The surface this antibody covers is mostly helical, with charged side chains surrounding small alanines and a few larger hydrophobic residues. It belongs to a DNA-binding protein from Acidobacteriota.

The target's sequence: MNPAADWLKQAERDLAAASDSAANGHHEWAAFQAQQCAEKAVKALVQALHGTVLGHAITEILRGLPTSVPVPATLFDNAYELDKVYVMGCYRNEFASGWPADYFTEKTSRELFAHAKQVLEFCRSQIP

The starting antibody's variable domains: VH: QVQLQQSGAELVKPGASVKLSCKASGYTFTKHDIYWVKQRPGQGLEWIGEIFTLSDATNFNEKFKSKATLTVDKSSSTAYMQLSSLTSEDSAVYYCTRYGQGLYWGQGTLVTVSA VL: DIQMTQSPASLSVSVGETVTITCRASENINNYLAWYQQKQGKSPQLLVYAASNLADGVPSRFSGSGSGTQYSLKINSLQSEDFGSYYCQHYYSYPWTFGGGTKLEIK

Folding the sequences together gives this model.
């Protein structure tokens, strides 16, 4: 078992957990788990291509892939929305109000889940 | 060539269980998810659920969560769906489908539940 | 659950005509929409994904359009092999759901 496969298993488990969290009304957890799925998926791809991953920005990781990896333009849009979740999570303790649960809706978690699934499918398709 | 070869037609009695198979070839089985679809005449298409073939994690349409069990055998590149406590409402054609980088359907398995 | 309302339920048309099939989602599905063709006795085949992208090998006479809750499949200059059933499907959120279908018959 190689490290890329281990990252992918964790990504898939995060996405399944996001589905469960959304079904139980925990949309802040669903959003975070969707972001974690996508982040782990891109890390798996970079690792499978023998690259080095720095940071957590999915969009920047995708931009750093070799030009031989045909990243669709729409995937950058998906990644951009997921990156907002990580940034918001980093600053949540600095907000004056109940940021996590109050700022994530069913609509938001649905969108992020759909985005994360696309990132996961792309990354798996590109791993040798 | 990507192919999904499903098991043959089933004629079963109410209350029984049936296990349908879907053998994948032409690609690396653990790189793509398998999901299942039910089609009854006049009722259209219903998504049953999916299985992540690498991790075995599953996601279900709540309508089918107690009816269907999804599993995979990675060594034979085969996905399975078991349908339990069969009724006439379960009579349908069942498809397996590979999701991701293209979309491929198996040929379908007819299940007939008859007293 | 997001419901997909597809119209018309059936059409009787001649070879060479142009057809538009519509699909409405009960909620915004953000272009996570696919169209399938199913010929009698066969499994469905993907025509369009992401609302407007043609799947590989699909003739250019097929096109998808729309956004939000309203989507369309257009078939220009129908060929004899285009008759069959057509379904839309969203893959935006679980459960994924299909439209009721459109049966396209030769006049």
């Amino acid at each position: 078992m190689n490290p890329a496969a281990d990252w992918l298993k964790q990504a898939e488990r995060d996405l399944a957990a996001a589905s469960d969290s959304a079904a139980n009304g925990h949309h802040e957890w669903a959003a975070f788990q969707a972001q974690q799925c996508a982040e782990k998926a891109v890390k798996a791809l970079v690792q499978a291509l023998h690259g080095t991953v720095l940071g957590h920005a999915i969009t920047e990781i995708l931009r750093g892939l070799p030009t031989s990896v045909p990243v669709p333009a729409t995937l950058f849009d998906n990644a951009y929305e997921l990156d907002k979740v990580y940034v918001m999570g980093c600053y949540r303790n600095e907000f004056a109000s109940g940021w996590p649960a109050d700022y994530f809706t069913e609509k938001t978690s649905r969108e992020l889940f759909a985005h994360a699934k696309q990132v996961l499918e792309f990354c798996r398709s590109q791993i040798p | 060539q990507v192919q999904l070869q499903q098991s043959g037609a089933e004629l079963v009695k109410p209350g029984a269980s049936v296990k349908l198979s879907c053998k994948a070839s032409g690609y690396t089985f653990t790189k793509h998810d398998i999901y299942w679809v039910k089609q009854r005449p006049g009722q259209g298409l219903e998504w049953i659920g999916e299985i992540f073939t690498l991790s075995d994690a599953t996601n279900f349409n709540e309508k089918f969560k107690s009816k269907a069990t999804l599993t995979v055998d990675k060594s034979s590149s085969t996905a399975y769906m078991q349908l339990s406590s069969l009724t006439s409402e379960d009579s349908a054609v069942y498809y397996c489908t590979r999701y991701g980088q293209g979309l491929y359907w198996g040929q379908g398995t007819l299940v007939t539940v008859s007293a | 659950d997001i419901q997909m309302t597809q119209s018309p339920a059936s059409l009787s048309v001649s070879v060479g005509e142009t057809v538009t099939i519509t699909c409405r989602a009960s909620e915004n599905i953000n272009n996570y929409l696919a169209w399938y063709q199913q010929k009698q006795g066969k499994s469905p085949q993907l025509l369009v994904y992401a609302a407007s992208n043609l799947a590989d090998g699909v003739p250019s006479r097929f096109s998808g359009s729309g956004s939000g809750t309203q989507y369309s499949l257009k078939i220009n200059s129908l060929q004899s092999e285009d008759f069959g059933s057509y379904y839309c499907q969203h893959y935006y959120s679980y459960p994924w759901t299909f439209g009721g279908g459109t049966k396209l018959e030769i006049k």

Numbering runs sequentially along each chain. All structures and binding effects here are computed, not measured, and may be mistaken.

## Variant 1

We begin with heavy-chain Leu54 to Gln, Tyr99 to Lys and Gln101 to Leu, plus light-chain Tyr32 to Leu. On the target, the leucine touches Leu8 and Lys9, while the other three hydrogen-bond to Gln118, Ser125 and His115, respectively.

This variant is expected to be a much weaker binder than the start. No reliable pose emerges, so we cannot trace the cause.

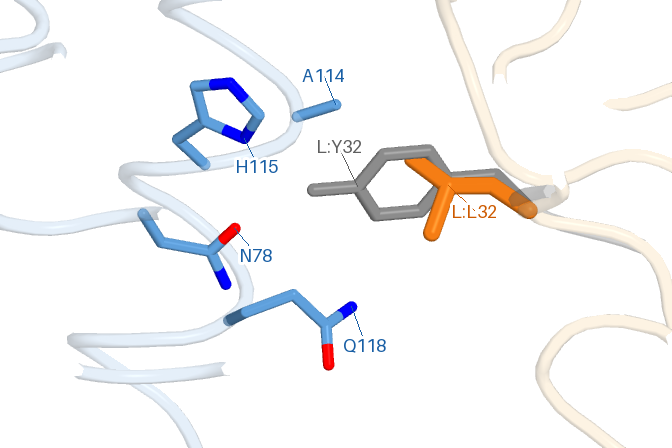
Light-chain Tyr32 (gray) to Leu (orange), overlaid on the earlier pose, with target Ala114, His115 and Gln118 in blue. The close-ups each come from a single predicted structure, whose polar contacts are dashed; the text follows the consensus of the predictions, so the two can differ.

## Variant 2

Next come heavy-chain Lys31 to Ser and Gln101 to Leu, with light-chain Tyr91 to Thr and Tyr92 to Gly. The heavy-chain pair hydrogen-bond to the target's Ile127 backbone and Ser125. Light-chain Tyr91 grazes target Gln118, and its neighbor covers target Arg110, Glu111 and Ala114.

Again, we expect a much weaker binder, and its placement is uncertain. Stripping the ring from light-chain 92 may contribute.

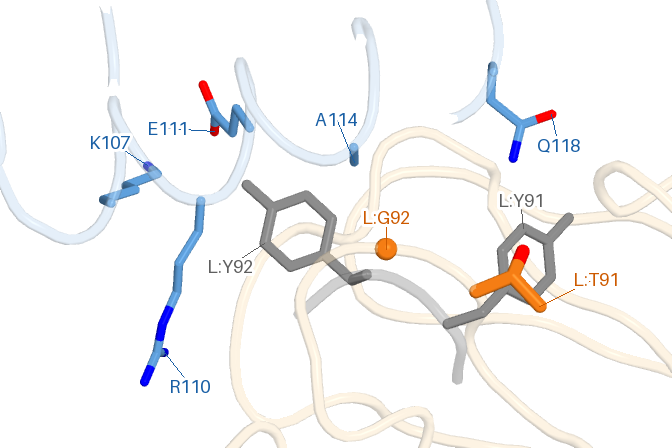
Light-chain Tyr92 to Gly and Tyr91 to Thr, with target Arg110, Glu111, Ala114 and Gln118.

## Variant 3

Here we have one substitution, light-chain Ser93 to Phe. The serine touches only target Arg110.

The expectation is a much stronger binder, and this becomes the best design so far. The ring keeps that contact and adds target Ser19, Ala22 and Phe113, probably burying nonpolar surface beyond serine's reach.

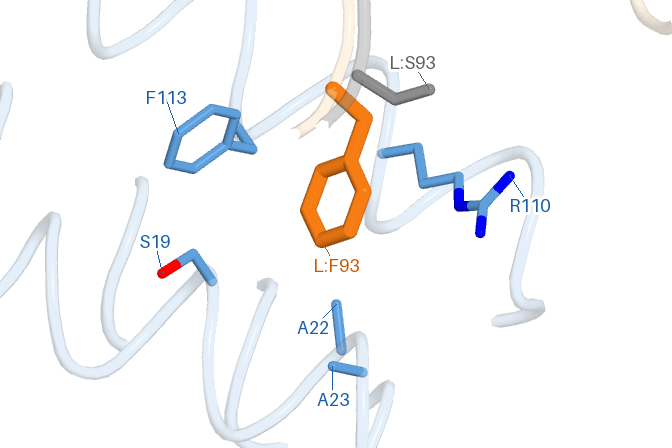
Light-chain Ser93 to Phe, with target Ser19, Ala22, Arg110 and Phe113.

## Variant 4

On that background, take heavy-chain His32 to Asn, Asp33 to Tyr and Leu54 to His, plus light-chain Tyr91 to Leu. The aspartate forms salt bridges with target Lys117 and Arg124, the leucine meets target Leu8 and Lys9, and the other two make only glancing contact.

A much weaker binder is expected, with no dependable pose. Tyrosine might crowd the aspartate's charged surroundings.

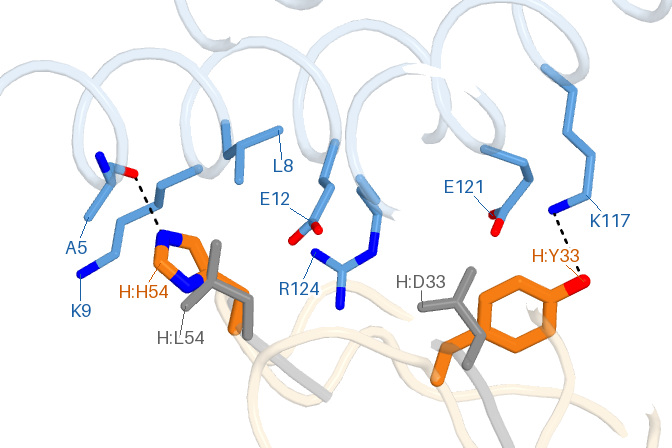
Heavy-chain Leu54 to His and Asp33 to Tyr, with target Leu8, Lys9, Lys117 and Arg124.

## Variant 5

Now consider heavy-chain Asp33 to Asn and Phe52 to Trp, with light-chain Tyr91 to Ser. These replace the salt-bridging aspartate, a ring against target Glu12 and a marginal contact.

The variant is expected to bind much more weakly. Asparagine keeps a hydrogen bond to target Arg124, serine makes no lasting contact, and tryptophan adds target Leu15 and Ala16. Evidently, touching more residues is no guarantee.

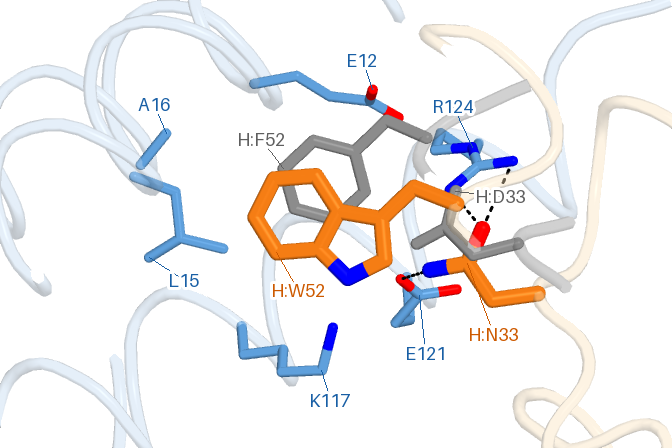
Heavy-chain Phe52 to Trp and Asp33 to Asn, with target Glu12, Leu15, Ala16 and Arg124.

## Variant 6

We turn to heavy-chain Glu50 to Leu, Ser55 to Ala and Tyr99 to Arg. On the target, the glutamate pairs with Lys117, the serine hydrogen-bonds to Glu12, and the tyrosine lies against Lys117 and Glu121.

This too should be a much weaker binder. The pose shifts, alanine keeps only a backbone hydrogen bond, and arginine pairs with target Glu121. Leucine loses contact, and the missing salt bridge to target Lys117 is a plausible cost.

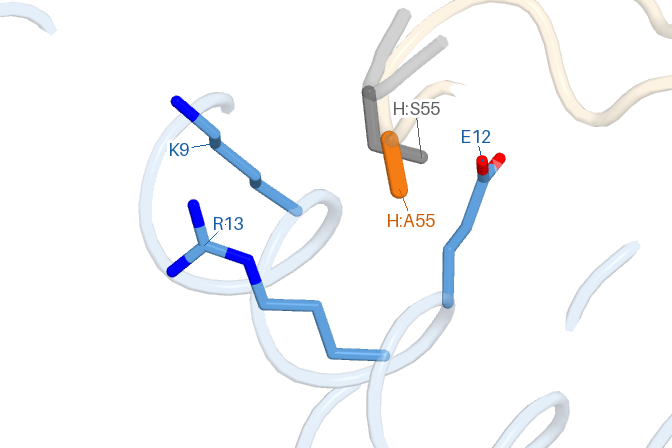
Heavy-chain Ser55 to Ala, with target Lys9, Glu12 and Arg13.

## Variant 7

Heavy-chain His32 to Tyr and Tyr99 to Phe accompany light-chain Tyr32 to Leu and Phe93 to Asp. The histidine skims the target, the tyrosines hydrogen-bond to target Gln118 and His115, and the phenylalanine covers the patch around target Phe113.

We expect a much weaker binder. Both hydrogen bonds go, and aspartate gains a salt bridge to target Arg110 but leaves the rest of the patch, probably a poor exchange.

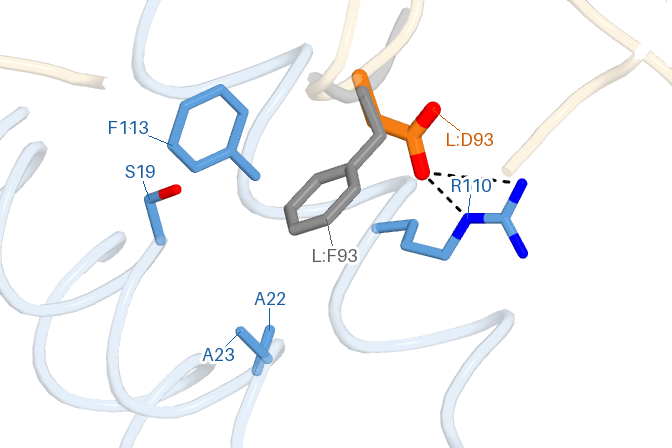
Light-chain Phe93 to Asp, with target Ser19, Ala22, Arg110 and Phe113.

## Variant 8

This variant combines heavy-chain Asp33 to Ser and Leu54 to Met with light-chain Tyr32 to Asn and Tyr92 to Arg. The heavy-chain residues meet target Lys117, Arg124, Leu8 and Lys9, while the tyrosines flank target Ala114.

Expected binding is about the same, and we keep variant 3. The pose moves and light-chain contacts thin out. Gains on the heavy chain may compensate: Met54 reaches target Ala5, Tyr35 bonds to target Lys117, and Phe52 meets target Leu15 and Leu120.

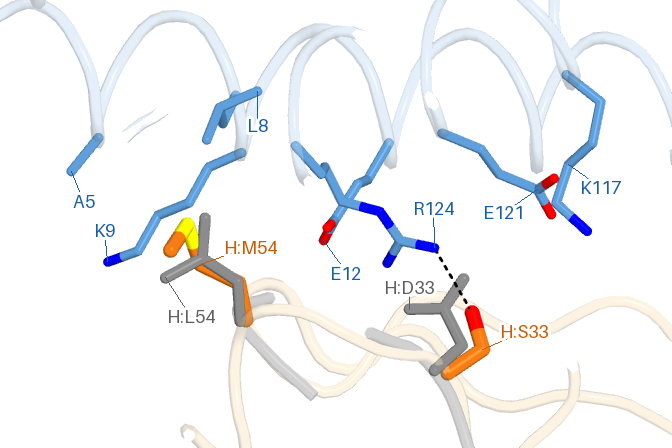
Heavy-chain Leu54 to Met and Asp33 to Ser, with target Ala5, Leu8, Lys117 and Arg124.

## Variant 9

Light-chain Tyr92 to Trp stands alone. The tyrosine rests on target Arg110, Glu111 and Ala114, hydrogen-bonding to the Glu111 backbone.

The result is expected to be a weaker binder. Tryptophan covers the same residues without that bond, and light-chain Tyr32 stops packing against target His115. The larger ring may disturb its neighbors.

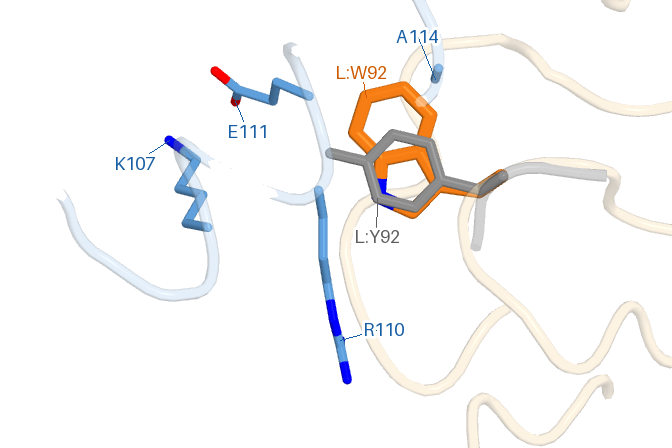
Light-chain Tyr92 to Trp, with target Arg110, Glu111 and Ala114.

## Variant 10

We stay with light-chain Tyr32 to Leu, Tyr92 to Phe and Trp96 to Tyr. The tyrosines hydrogen-bond to target His115 and the Glu111 backbone, and the tryptophan leans on target Lys117.

Together they are expected to give a stronger binder, so all three carry forward. Leucine makes little contact, phenylalanine preserves the packing, and the new tyrosine hydrogen-bonds to target Lys117, which loses its salt bridge to heavy-chain Asp33. The new bond may help, though it is not isolated. Both old tyrosine bonds appear dispensable.

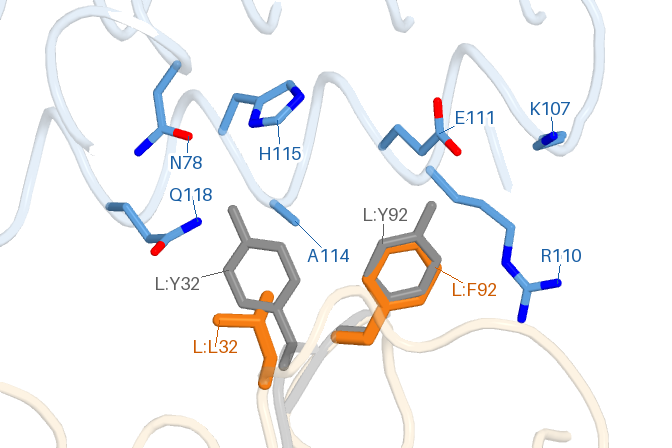
Light-chain Tyr92 to Phe and Tyr32 to Leu, with target Arg110, Glu111, Ala114 and Gln118.

## Variant 11

Now take heavy-chain His32 to Tyr by itself. The histidine currently has no persistent contact.

We expect an equally strong binder, and variant 10 stays. The ring reaches target Ser125, but heavy-chain Tyr99 loses a hydrogen bond to target Glu121, so the effects may cancel.

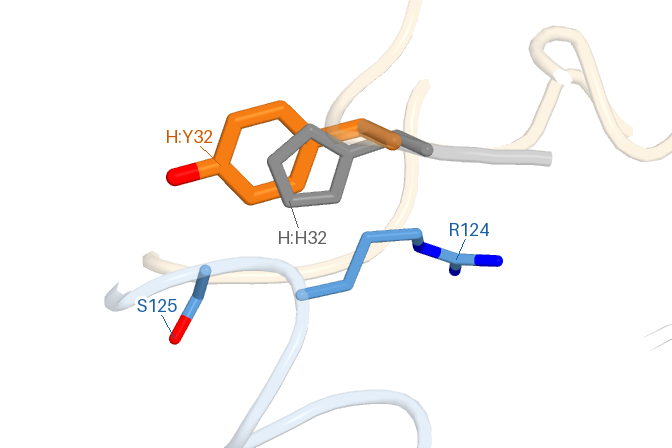
Heavy-chain His32 to Tyr, with target Arg124 and Ser125.

## Variant 12

Here heavy-chain Leu54 to Pro and Asn59 to Gln join light-chain Asn28 to Tyr. On the target, the leucine covers Leu8, Lys9 and Glu12, while the asparagines respectively bond to Ser19 and brush Glu111.

A weaker binder is expected. Glutamine keeps its bond and tyrosine gains one to target Glu111. Proline, however, abandons target Leu8 and Lys9 while reaching Arg124, and may distort the loop.

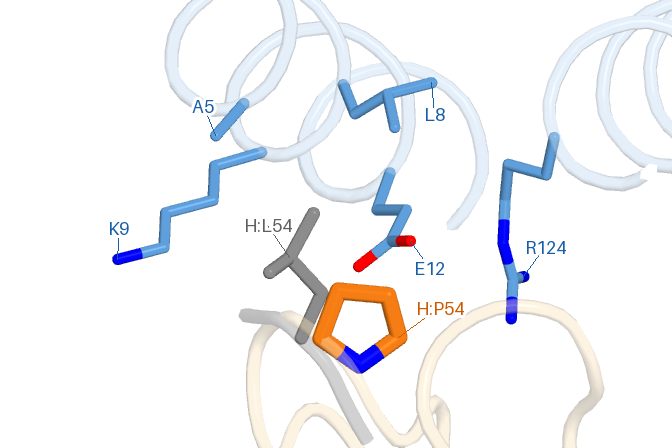
Heavy-chain Leu54 to Pro, with target Leu8, Lys9, Glu12 and Arg124.

## Variant 13

Consider heavy-chain Ser55 to Gly and Tyr99 to Trp, with light-chain Asn30 to Ser. The first two hydrogen-bond to target Glu12 and Glu121, and the third grazes target Glu111.

This is expected to be neither a stronger nor a weaker binder, and is set aside. Glycine retains the backbone bond to target Glu12, and tryptophan still bonds to target Glu121. The heavy-chain serine's hydroxyl thus seems optional.

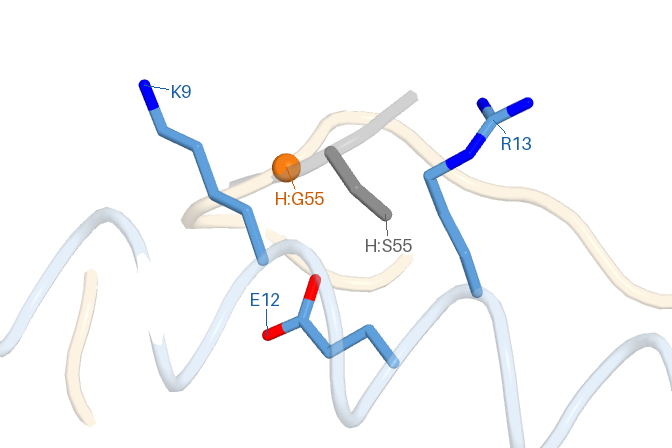
Heavy-chain Ser55 to Gly, with target Lys9, Glu12 and Arg13.

## Variant 14

Next are heavy-chain Lys31 to Arg, Asp33 to Ser and Leu54 to Phe, plus light-chain Phe93 to Tyr. Their target partners include, in order, Ile127, Arg124, Leu8 and the Phe113 patch.

The combination should make a weaker binder. Arginine and phenylalanine extend their contacts, but serine reduces a salt bridge to a hydrogen bond, and tyrosine loses target Ser19 and Ala22. Its hydroxyl may suit that patch poorly.

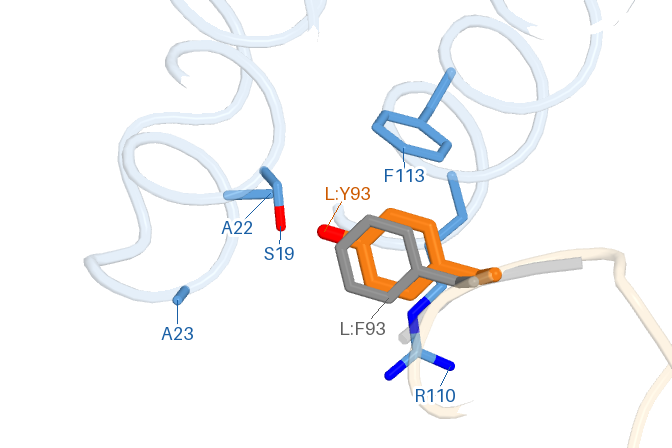
Light-chain Phe93 to Tyr, with target Ser19, Ala22, Arg110 and Phe113.

## Variant 15

We now combine heavy-chain His32 to Tyr, Ala57 to Val and Tyr99 to Gly with light-chain Tyr91 to Leu. Only heavy-chain Tyr99 makes substantial contact, against target Lys117 and Glu121.

This variant is expected to be a stronger binder, and becomes the best design so far. Yet the new tyrosine and valine merely brush the target, and glycine and leucine make no steady contact. The contacts do not explain the gain.

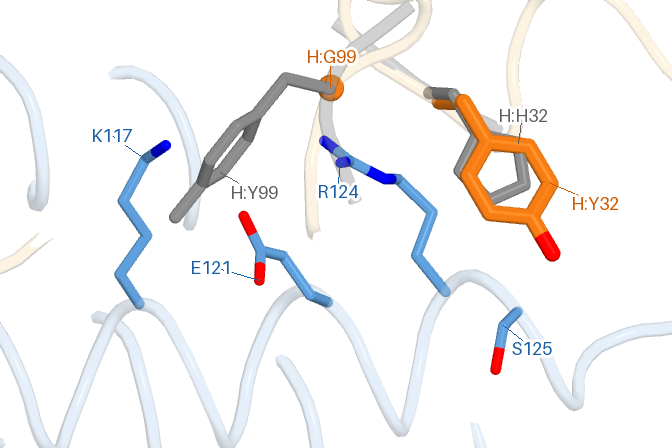
Heavy-chain Tyr99 to Gly and His32 to Tyr, with target Lys117, Glu121, Arg124 and Ser125.

## Variant 16

Take heavy-chain Phe52 to Glu and Asn59 to Phe, with light-chain Phe92 to Asn. On the target, the heavy-chain ring meets Glu12 and Lys117, the asparagine skims Ala16 and Ser19, and the light-chain ring covers Arg110, Glu111 and Ala114.

Here we expect a much weaker binder. Glutamate pairs with target Lys117 and Arg124 but sits beside target Glu12. The new phenylalanine adds packing, while asparagine loses most of its predecessor's, and light-chain Phe93 leaves target Ser19 and Ala22. Repulsion and lost light-chain packing may outweigh the gains.

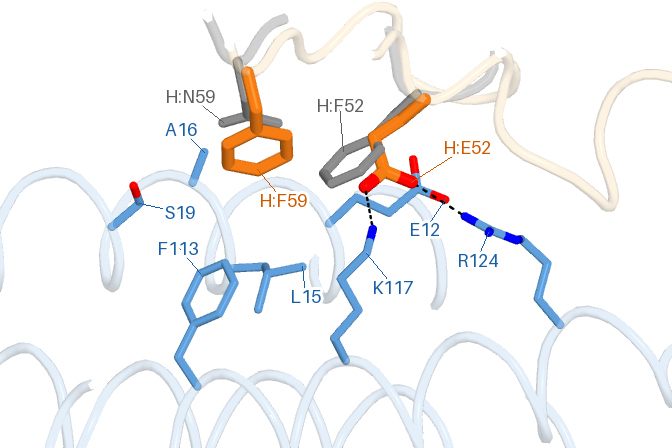
Heavy-chain Phe52 to Glu and Asn59 to Phe, with target Glu12, Leu15, Ser19 and Lys117.

## What the target asks for

The best overall is variant 15, expected to be a much stronger binder than the start. It carries heavy-chain Tyr32, Val57 and Gly99, and light-chain Leu32, Leu91, Phe92, Phe93 and Tyr96.

Its sequences: VH: QVQLQQSGAELVKPGASVKLSCKASGYTFTKYDIYWVKQRPGQGLEWIGEIFTLSDVTNFNEKFKSKATLTVDKSSSTAYMQLSSLTSEDSAVYYCTRGGQGLYWGQGTLVTVSA VL: DIQMTQSPASLSVSVGETVTITCRASENINNLLAWYQQKQGKSPQLLVYAASNLADGVPSRFSGSGSGTQYSLKINSLQSEDFGSYYCQHLFFYPYTFGGGTKLEIK

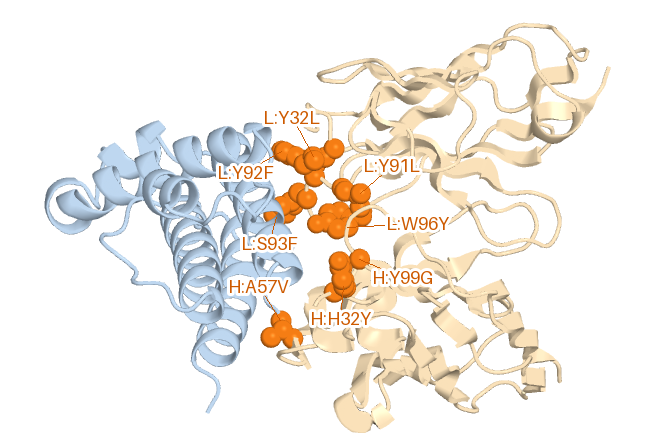
The final complex, with the target pale blue, the binder pale orange and the substituted side chains as orange spheres.

Above all, the predictions favor phenylalanine at light-chain 93, against target Ser19, Ala22, Arg110 and Phe113. Beside it, they favor a six-membered ring at light-chain 92, over target Ala114.

They also favor polar partners for target Lys117, supplied by heavy-chain Asp33, Tyr35 and Glu50 and light-chain Tyr96, with the aspartate also reaching target Arg124. Hydrophobic heavy-chain residues at 52 and 54 cover target Glu12, Leu8 and Lys9, while the backbone at heavy-chain 55 bonds to Glu12. Heavy-chain 99 and light-chain 32 need no ring.

The predictions argue against tryptophan at light-chain 92. Less certainly, because other substitutions came along, they discourage charge or a hydroxyl at light-chain 93, proline at heavy-chain 54, and additional acid beside target Glu12.